The target is the bacterial [ribosomal protein bS18]-alanine N-acetyltransferase.

Target sequence: MRRSDLAAVVELERRTFAHPWTARLFLRELRLPFSKIVVARSSEAGEGRVVGYICRWLRDGDVEIQNVAVHPDWRRRSIARSLVESVLAEAAEVGAERVLLEARRHNQPAIDLYRSLGFVETGIRRRYYADGEDALLMERRPIRGDA

Starting minibinder sequence: SKNARRLARIEARAKRVENPQVLETVNELLGELEEIEDEYARTARETGDTAFMAILIEDYEDLQDMIEQLMDAA

In silico complex, binder last:
């Protein structure tokens, strides 16, 4: 992702969530050496419009998915699955020990997606989000490497 | 200052934005600019941390770029 993609990512974020990440949060992520944002584009939307993104951290041998967003008009096209699969493939390639995430406890579509990709529930953090919603903690071990 | 003049032009353009979704995002980003202005003044007054103040200026200019990109596409 380039800095020129940020306006599109911010707009997508605001269309996707009731409590979107701020533009400053995205700018901070771009400054973090362990953070990466990958965008999904569609030529059908014209000009290669950004239709989704995933933010992940890679540090201390772990991969952490920080956020996943897909434009409402594109949700039933497996874009979220493809974005998460790209992070799982990266985790396997670099030999990460685990892939971790937090999801809003009531976000059943996201939880179902993660379960279908081999994530399991590992705990709950009470009142994790600013509006008081609990976070469901999930993880997956990547494909075993050469050792 | 250069950033103050640019903001004035951005605010004038924002008054002409007719798409309500774009305008809502532009207004949110304008609010973030105000927060950075306040934080800059506070940092200058309380600590004088020039490295952090430089980061705030970069964020400010990047937000102005984003607002302009949104309005150009609208």
């Amino acid at each position: 992702m380039r800095r020129s993609d940020l306006a599109a990512v911010v707009e997508l974020e605001r269309r996707t969530f009731a409590h979107p990440w701020t533009a400053r949060l995205f700018l901070r992520e771009l400054r973090l050496p362990f953070s990466k944002i990958v965008v999904a584009r569609s030529s059908e939307a014209g000009e290669g419009r950004v239709v989704g993104y995933i933010c992940r951290w890679l540090r201390d041998g772990d991969v952490e998915i920080q956020n996943v967003a897909v434009h409402p008009d594109w949700r039933r096209r497996s874009i979220a699955r493809s974005l998460v699969e790209s992070v799982l493939a990266e985790a396997a390639e670099v030999g990460a020990e685990r892939v971790l995430l937090e999801a809003r406890r009531h976000n059943q579509p996201a939880i179902d997606l993660y379960r279908s990709l081999g994530f399991v529930e590992t705990g709950i953090r009470r009142r994790y989000y600013a509006d008081g919603e609990d976070a469901l903690l999930m993880e997956r071990r990547p494909i075993r490497g050469d050792a | 200052s250069k950033n103050a003049r640019r903001l004035a032009r951005i605010e004038a353009r924002a008054k002409r934005v007719e798409n309500p979704q774009v305008l809502e995002t532009v207004n949110e980003l304008l609010g973030e600019l105000e927060e950075i202005e306040d934080e800059y003044a506070r940092t200058a007054r309380e600590t004088g941390d020039t490295a952090f103040m430089a980061i705030l200026i970069e964020d400010y200019e990047d937000l102005q770029d984003m607002i302009e990109q949104l309005m150009d596409a609208a």

All structures and outcomes here are computed predictions of the complex, not measurements.

The first variant makes the substitution Q69->W in helix 3 of the binder, where the glutamine rests against target A7. It ranks far lower than the start, which remains the parent sequence. No reliable binding pose emerges, possibly because the bulky indole cannot be accommodated so close to the target helix.

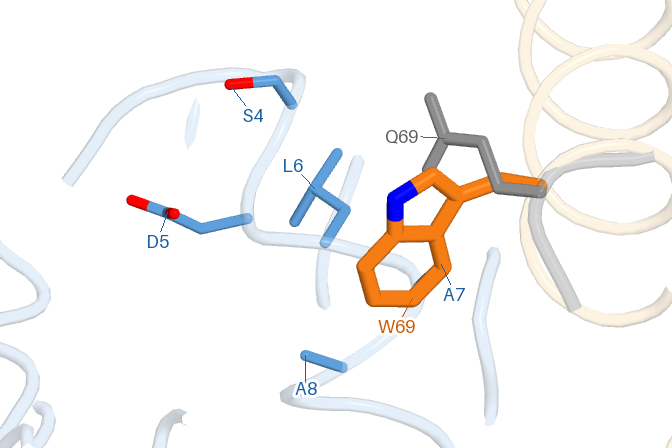
Q69->W laid onto the parent's pose near target S4 to A8, with the old side chain gray, the new one orange and target residues blue. Throughout, dashed lines are the polar contacts of just the one model drawn; the discussion ignores those that don't recur across predictions.

L56->Y replaces a helix 3 leucine that only grazes target R24. The ranking is essentially unchanged, and the leucine stays. The tyrosine is just as marginal a neighbor of R24, which suggests that this position lies too far toward the rim for a larger ring to matter.

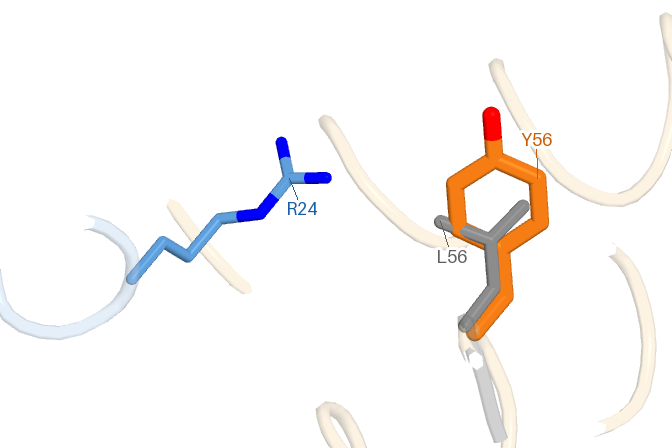
L56->Y beside target R24.

In helix 3, D62->I replaces an aspartate that forms a salt bridge with target R3 and lies against target L27. This variant is predicted to bind much more tightly and becomes the parent sequence. The isoleucine packs against both R3 and L27. Elsewhere, binder E32 adds packing with target R24, binder M66 trades target L27 for V10, and binder Q69 gains a hydrogen bond to the backbone of target S4. The leucine and the aliphatic stem of the arginine probably form a nonpolar patch that suits a hydrocarbon better than a carboxylate, even at the cost of a salt bridge.

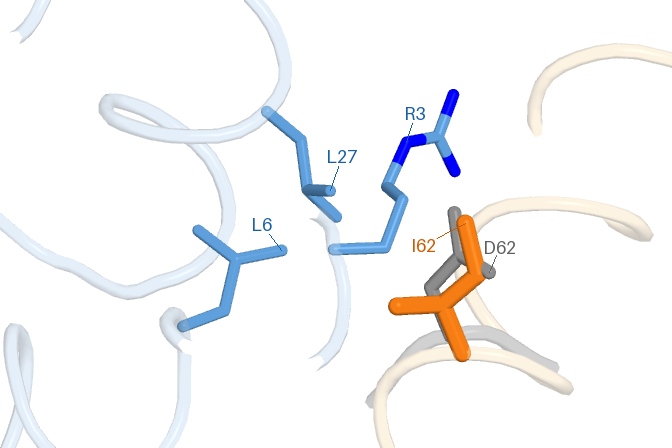
D62->I with target R3, L6 and L27.

D59->E lengthens a helix 3 side chain that touches target L27 and pairs with target R31. The modelled interaction gets weaker, so D59 is retained. The glutamate still touches L27 but pairs with target R24 and R28 instead, while binder E39 gains a salt bridge to target R28 and binder E58 one to target R31. The added charge pairs do not explain the decline, though the longer side chain may be harder to hold in place.

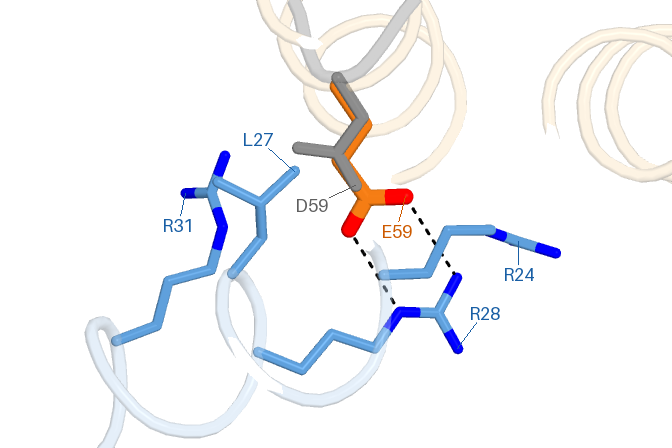
D59->E among target R24, L27, R28 and R31.

D59->L puts a nonpolar residue of similar shape in place of the same aspartate, next to target L27 and R31. The variant ranks far worse and is dropped. The binder can no longer be placed with confidence. A plausible reason is that this arginine-rich spot calls for a negative charge and tolerates a hydrocarbon poorly, unlike the patch facing binder position 62.

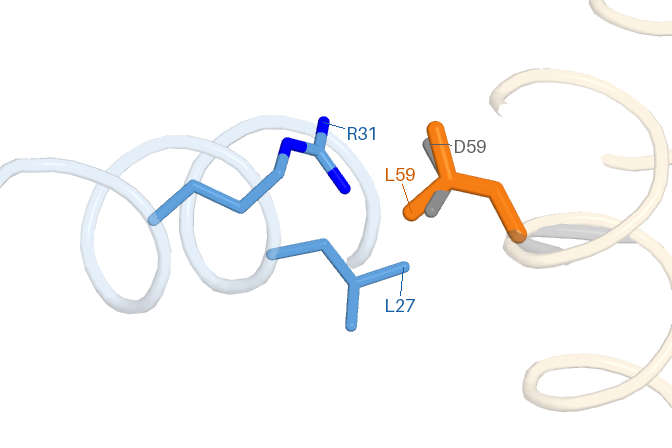
D59->L overlaid on the parent's pose, with target L27 and R31.

T25->H + L63->I changes a helix 2 threonine lying against target R14 and a helix 3 leucine touching target A23. Predicted binding is much weaker, and the parent sequence stands. H25 contacts target E11 and R14, I63 reaches target L27 as well as A23, and binder I55 meets target R31. However, binder Q21 and Q69 lose their hydrogen bonds to target R15 and S4, and binder L70 leaves target A7. The larger histidine may push this end of the interface apart, but the variant does not separate the two substitutions.

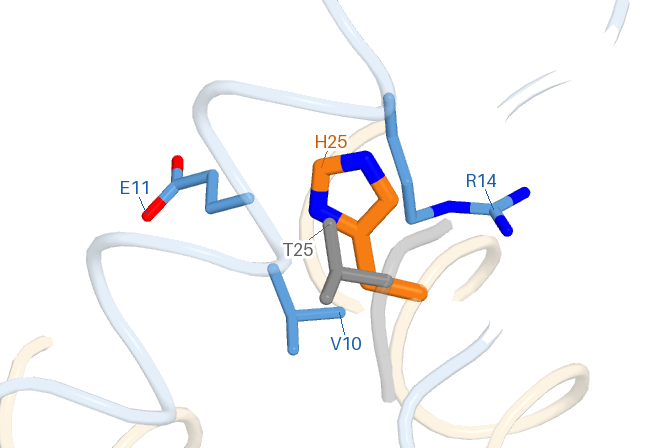
T25->H with target V10, E11 and R14.

E28->A + L63->I shortens a helix 2 glutamate that packs and forms a salt bridge with target R14, and again replaces the leucine on target A23. The pair ranks higher, and both substitutions pass into the parent sequence. A28 keeps contact with R14 without the charge, I63 spans target A23 and L27, and binder E32 loses its packing against target R24. Broader nonpolar coverage and alanine's preference for helices could both contribute, so neither gets sole credit. The result does point toward H25 as the liability in the previous variant.

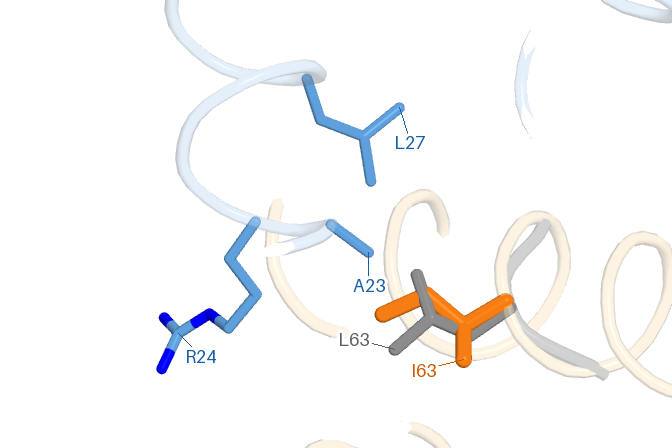
L63->I with target A23, R24 and L27.

K15->A + Q21->H alters a helix 1 lysine with no consistent target contact and a helix 2 glutamine that now only brushes target E11 and R15. The variant ranks about level with the parent sequence and is not adopted. A15 remains out of contact, while H21 settles against R15, apparently too peripheral a contact to matter much.

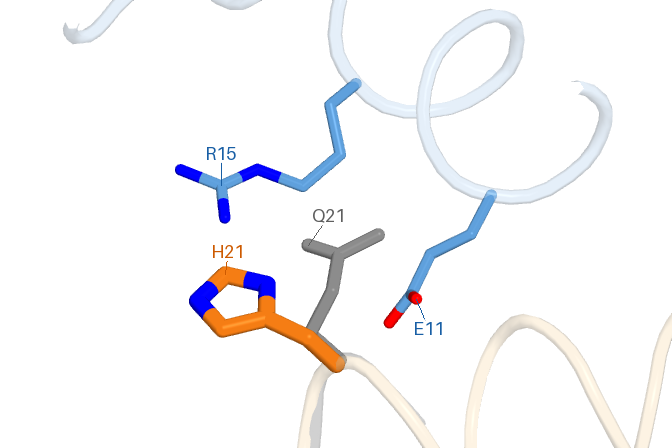
Q21->H near target E11 and R15.

D59->G removes the binder side chain that lies on target L27 and pairs with target R31. This is predicted to destabilize the complex, and the aspartate is kept. Glycine hardly reaches L27 and offers R31 no partner. Target R24 also switches its salt bridge from binder E39 to E32, and packs against binder E32 and E35. Together with the glutamate and leucine variants, this suggests that position 59 needs both a negative charge and a short reach.

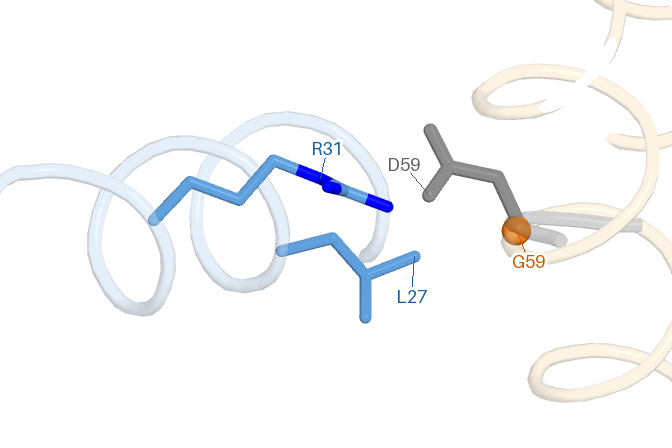
D59->G with target L27 and R31.

E39->P replaces a helix 2 glutamate that forms a salt bridge with target R24. The modelled interaction becomes much weaker, leaving the parent sequence as it is. Proline makes no lasting target contact, and R24 pairs with binder D59 instead. Beyond the lost charge, proline lacks the backbone NH used in helical hydrogen bonding and may distort helix 2.

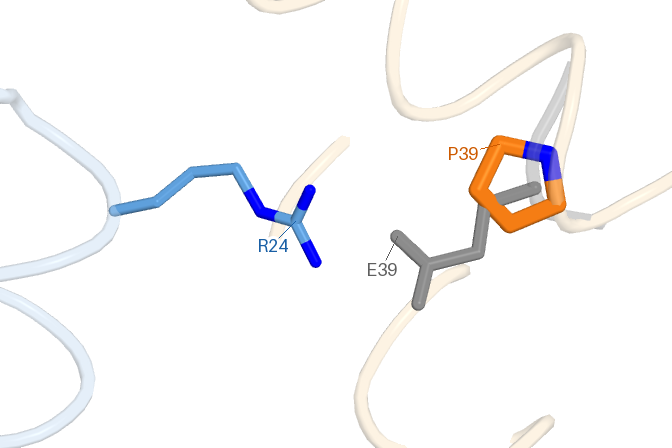
E39->P beside target R24.

With T25->R, an arginine takes the place of the binder threonine resting on target R14. It ranks far lower and is set aside. The prediction gives no dependable pose. A long cationic side chain would probably both crowd and repel R14, and crowding would also fit the earlier histidine variant.

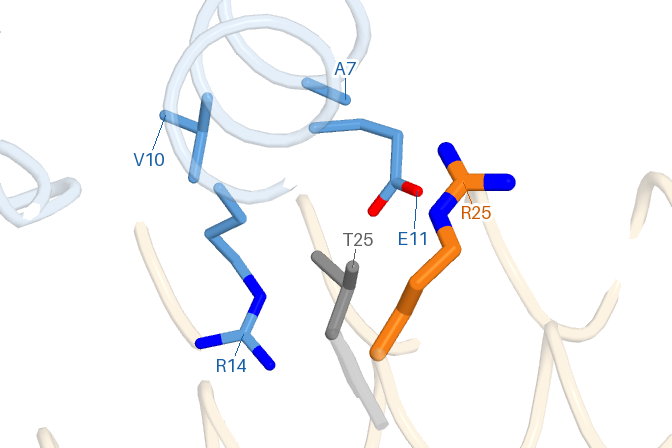
T25->R with target A7, V10, E11 and R14.

E32->R + L70->D changes helices 2 and 3. Binder E32 sits against target T22 and A23 and hydrogen bonds to the backbone of target A23 and R24, while binder L70 covers target A7 and E11. The pair is predicted to destabilize the complex severely, and neither substitution is kept. No convincing arrangement of the two chains is found. E32 appears to cap the start of a target helix, where free NH groups favor a carboxylate over an arginine, and D70 would bring a negative charge close to target E11. Either could account for the loss.

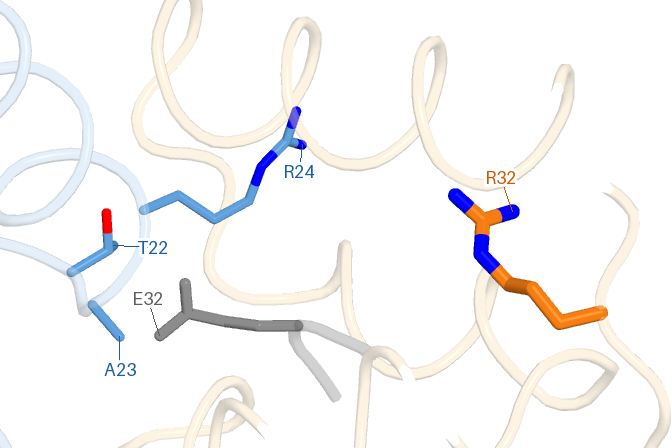
E32->R laid onto the parent's pose at target T22, A23 and R24.

In V22->E + I62->T, the helix 2 valine scarcely reaches target E11, whereas the helix 3 isoleucine packs against target R3 and L27. This variant ranks far worse and is discarded. Its placement on the target is uncertain. Threonine offers the nonpolar patch less hydrocarbon, and the new glutamate may repel E11, but their effects cannot be told apart.

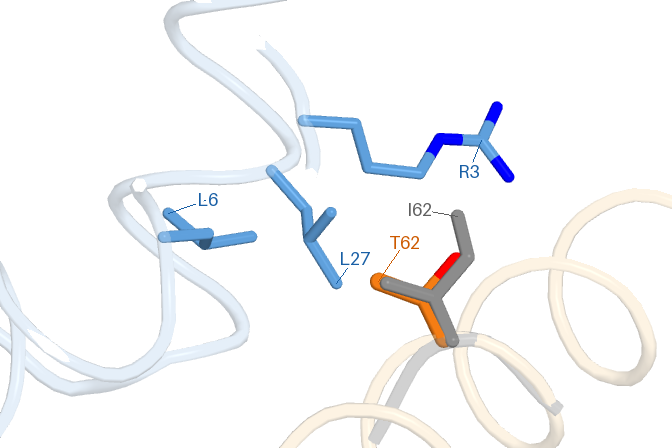
I62->T overlaid on the parent's pose, with target R3, L6 and L27.

I62->S changes only that isoleucine, which bridges target R3 and L27. The variant is predicted to bind far more weakly, so I62 stays. Again there is no trustworthy pose. A small polar residue here is enough on its own to undo the modelled complex, supporting the inference that this position needs hydrophobic bulk.

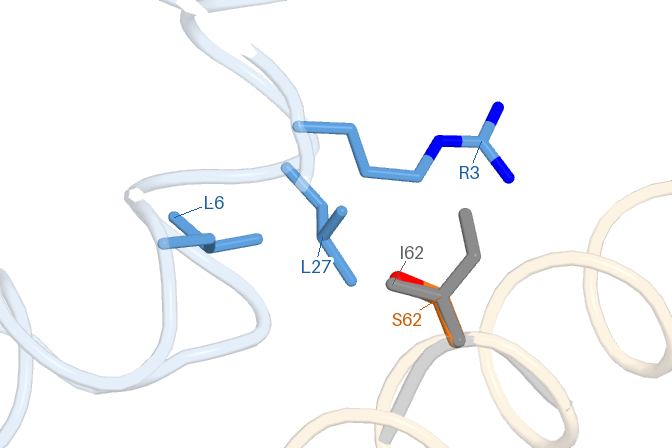
I62->S laid onto the parent's pose near target R3, L6 and L27.

E32->T + E58->Q replaces two binder glutamates: the one that lies on target T22 and A23 and bonds to the backbone of A23 and R24, and one in helix 3 that just skims target R3. The ranking falls sharply, and the parent sequence is unchanged. T32 touches target R24 but makes none of the backbone hydrogen bonds, while Q58 remains marginal. Binder A28 loses target R14, and binder I63 and M66 both lose target A23. Loss of the helix cap is the likelier cause, although it is not tested alone.

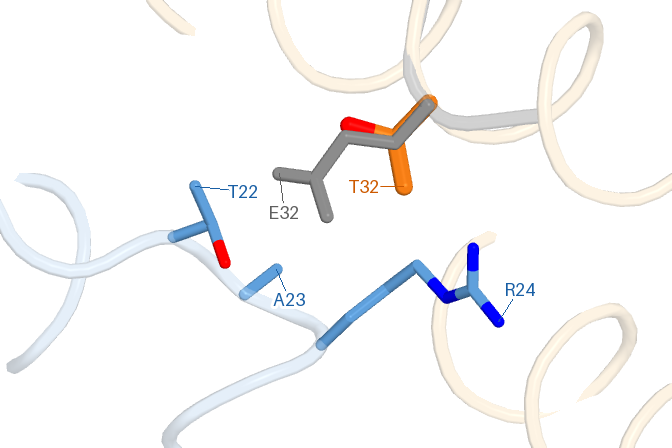
E32->T with target T22, A23 and R24.

I36->W + I62->L exchanges the helix 2 isoleucine on target R24 and the helix 3 isoleucine on target R3 and L27. The combination ranks lower and is not carried forward. W36 has no stable target contact, while L62 keeps both of the old partners. Binder D59 and I63 now engage target R24, and binder M66 shifts from target V10 to L27. The cost may come from lost packing at position 36, altered branching at position 62, or both.

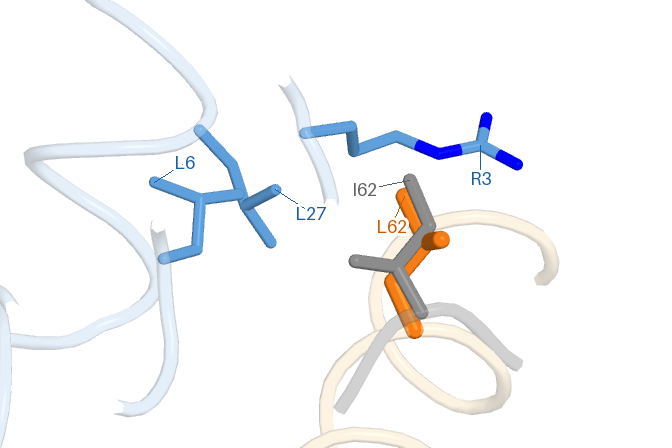
I62->L with target R3, L6 and L27.

Q21->M replaces the binder glutamine at the fringe of target E11 and R15. Predicted binding stays about the same, and Q21 remains. Methionine lies against R15 much as histidine does, again suggesting that extra packing at this edge adds little.

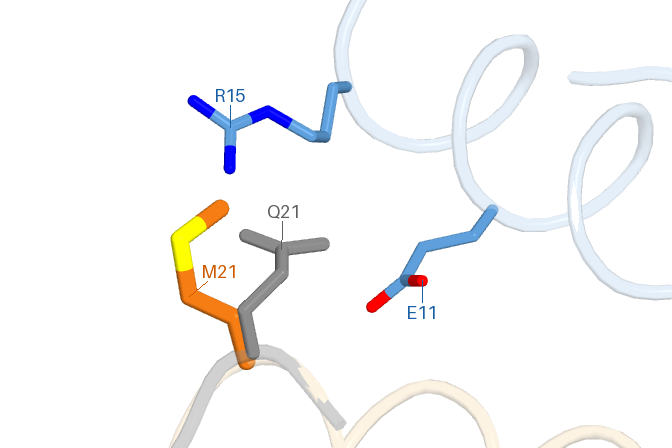
Q21->M near target E11 and R15.

A28->M + L29->F enlarges adjacent helix 2 residues, the alanine touching target R14 and a leucine in faint contact with target V10 and A23. The modelled interaction is far weaker, and both substitutions are dropped. M28 stays on R14, F29 packs against V10 and A23, and binder T25 and the backbone of binder Q21 gain hydrogen bonds to target R14. These contacts do not explain the drop, though the added bulk might strain the fit of the helices.

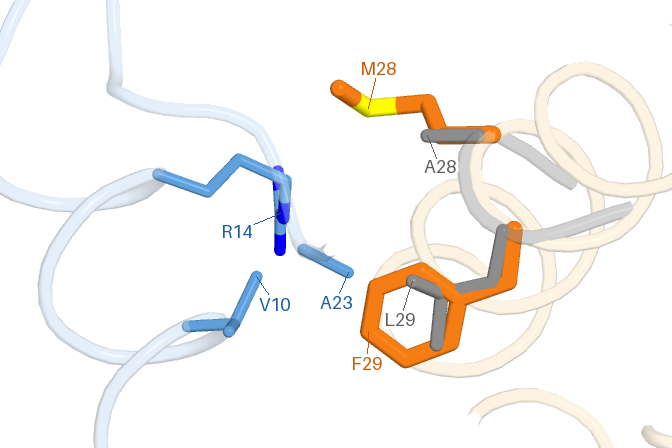
A28->M + L29->F with target V10, R14 and A23.

The best design overall carries E28->A + D62->I + L63->I. It ranks far higher than the start, and its interface is predicted with confidence.

Final sequence: SKNARRLARIEARAKRVENPQVLETVNALLGELEEIEDEYARTARETGDTAFMAILIEDYEIIQDMIEQLMDAA

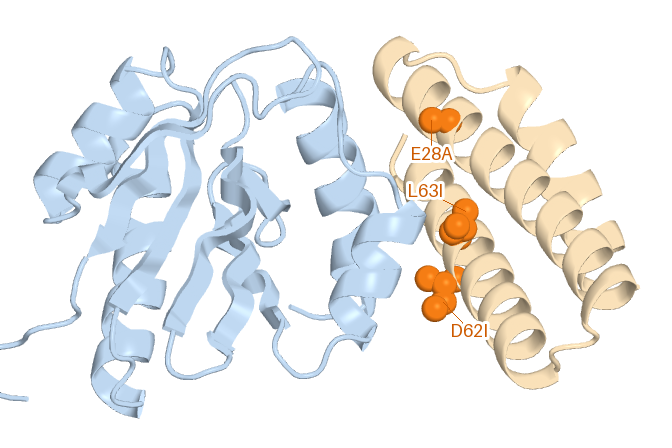
The final complex, with the target pale blue, the binder pale orange and the side chains that differ from the start as orange spheres.

Against this target, the predictions favor a hydrophobic face on binder helix 3. The clearest preference is for isoleucine at position 62, against target R3 and L27. Alongside it, I63 covers target A23 and L27, M66 lies on target L6, A7, V10 and A23, and L70 meets target A7 and E11, with Q69 hydrogen bonding to the backbone of target S4. Around this face they favor acidic binder residues: E32 for the backbone of target A23 and R24, the short D59 for target R31, and E39 for target R24. Binder E24, which is not varied, pairs with target R14, where compact residues at binder positions 25 and 28 also appear to fit best.

The predictions disfavor small polar or acidic residues at binder position 62, replacing D59, proline at 39, arginine at 25 and tryptophan at 69. Paired substitutions also caution against giving up E32 or L70 and against adding bulk at 28, 29 or 36. The changes tried at binder positions 15, 21 and 56 make little difference.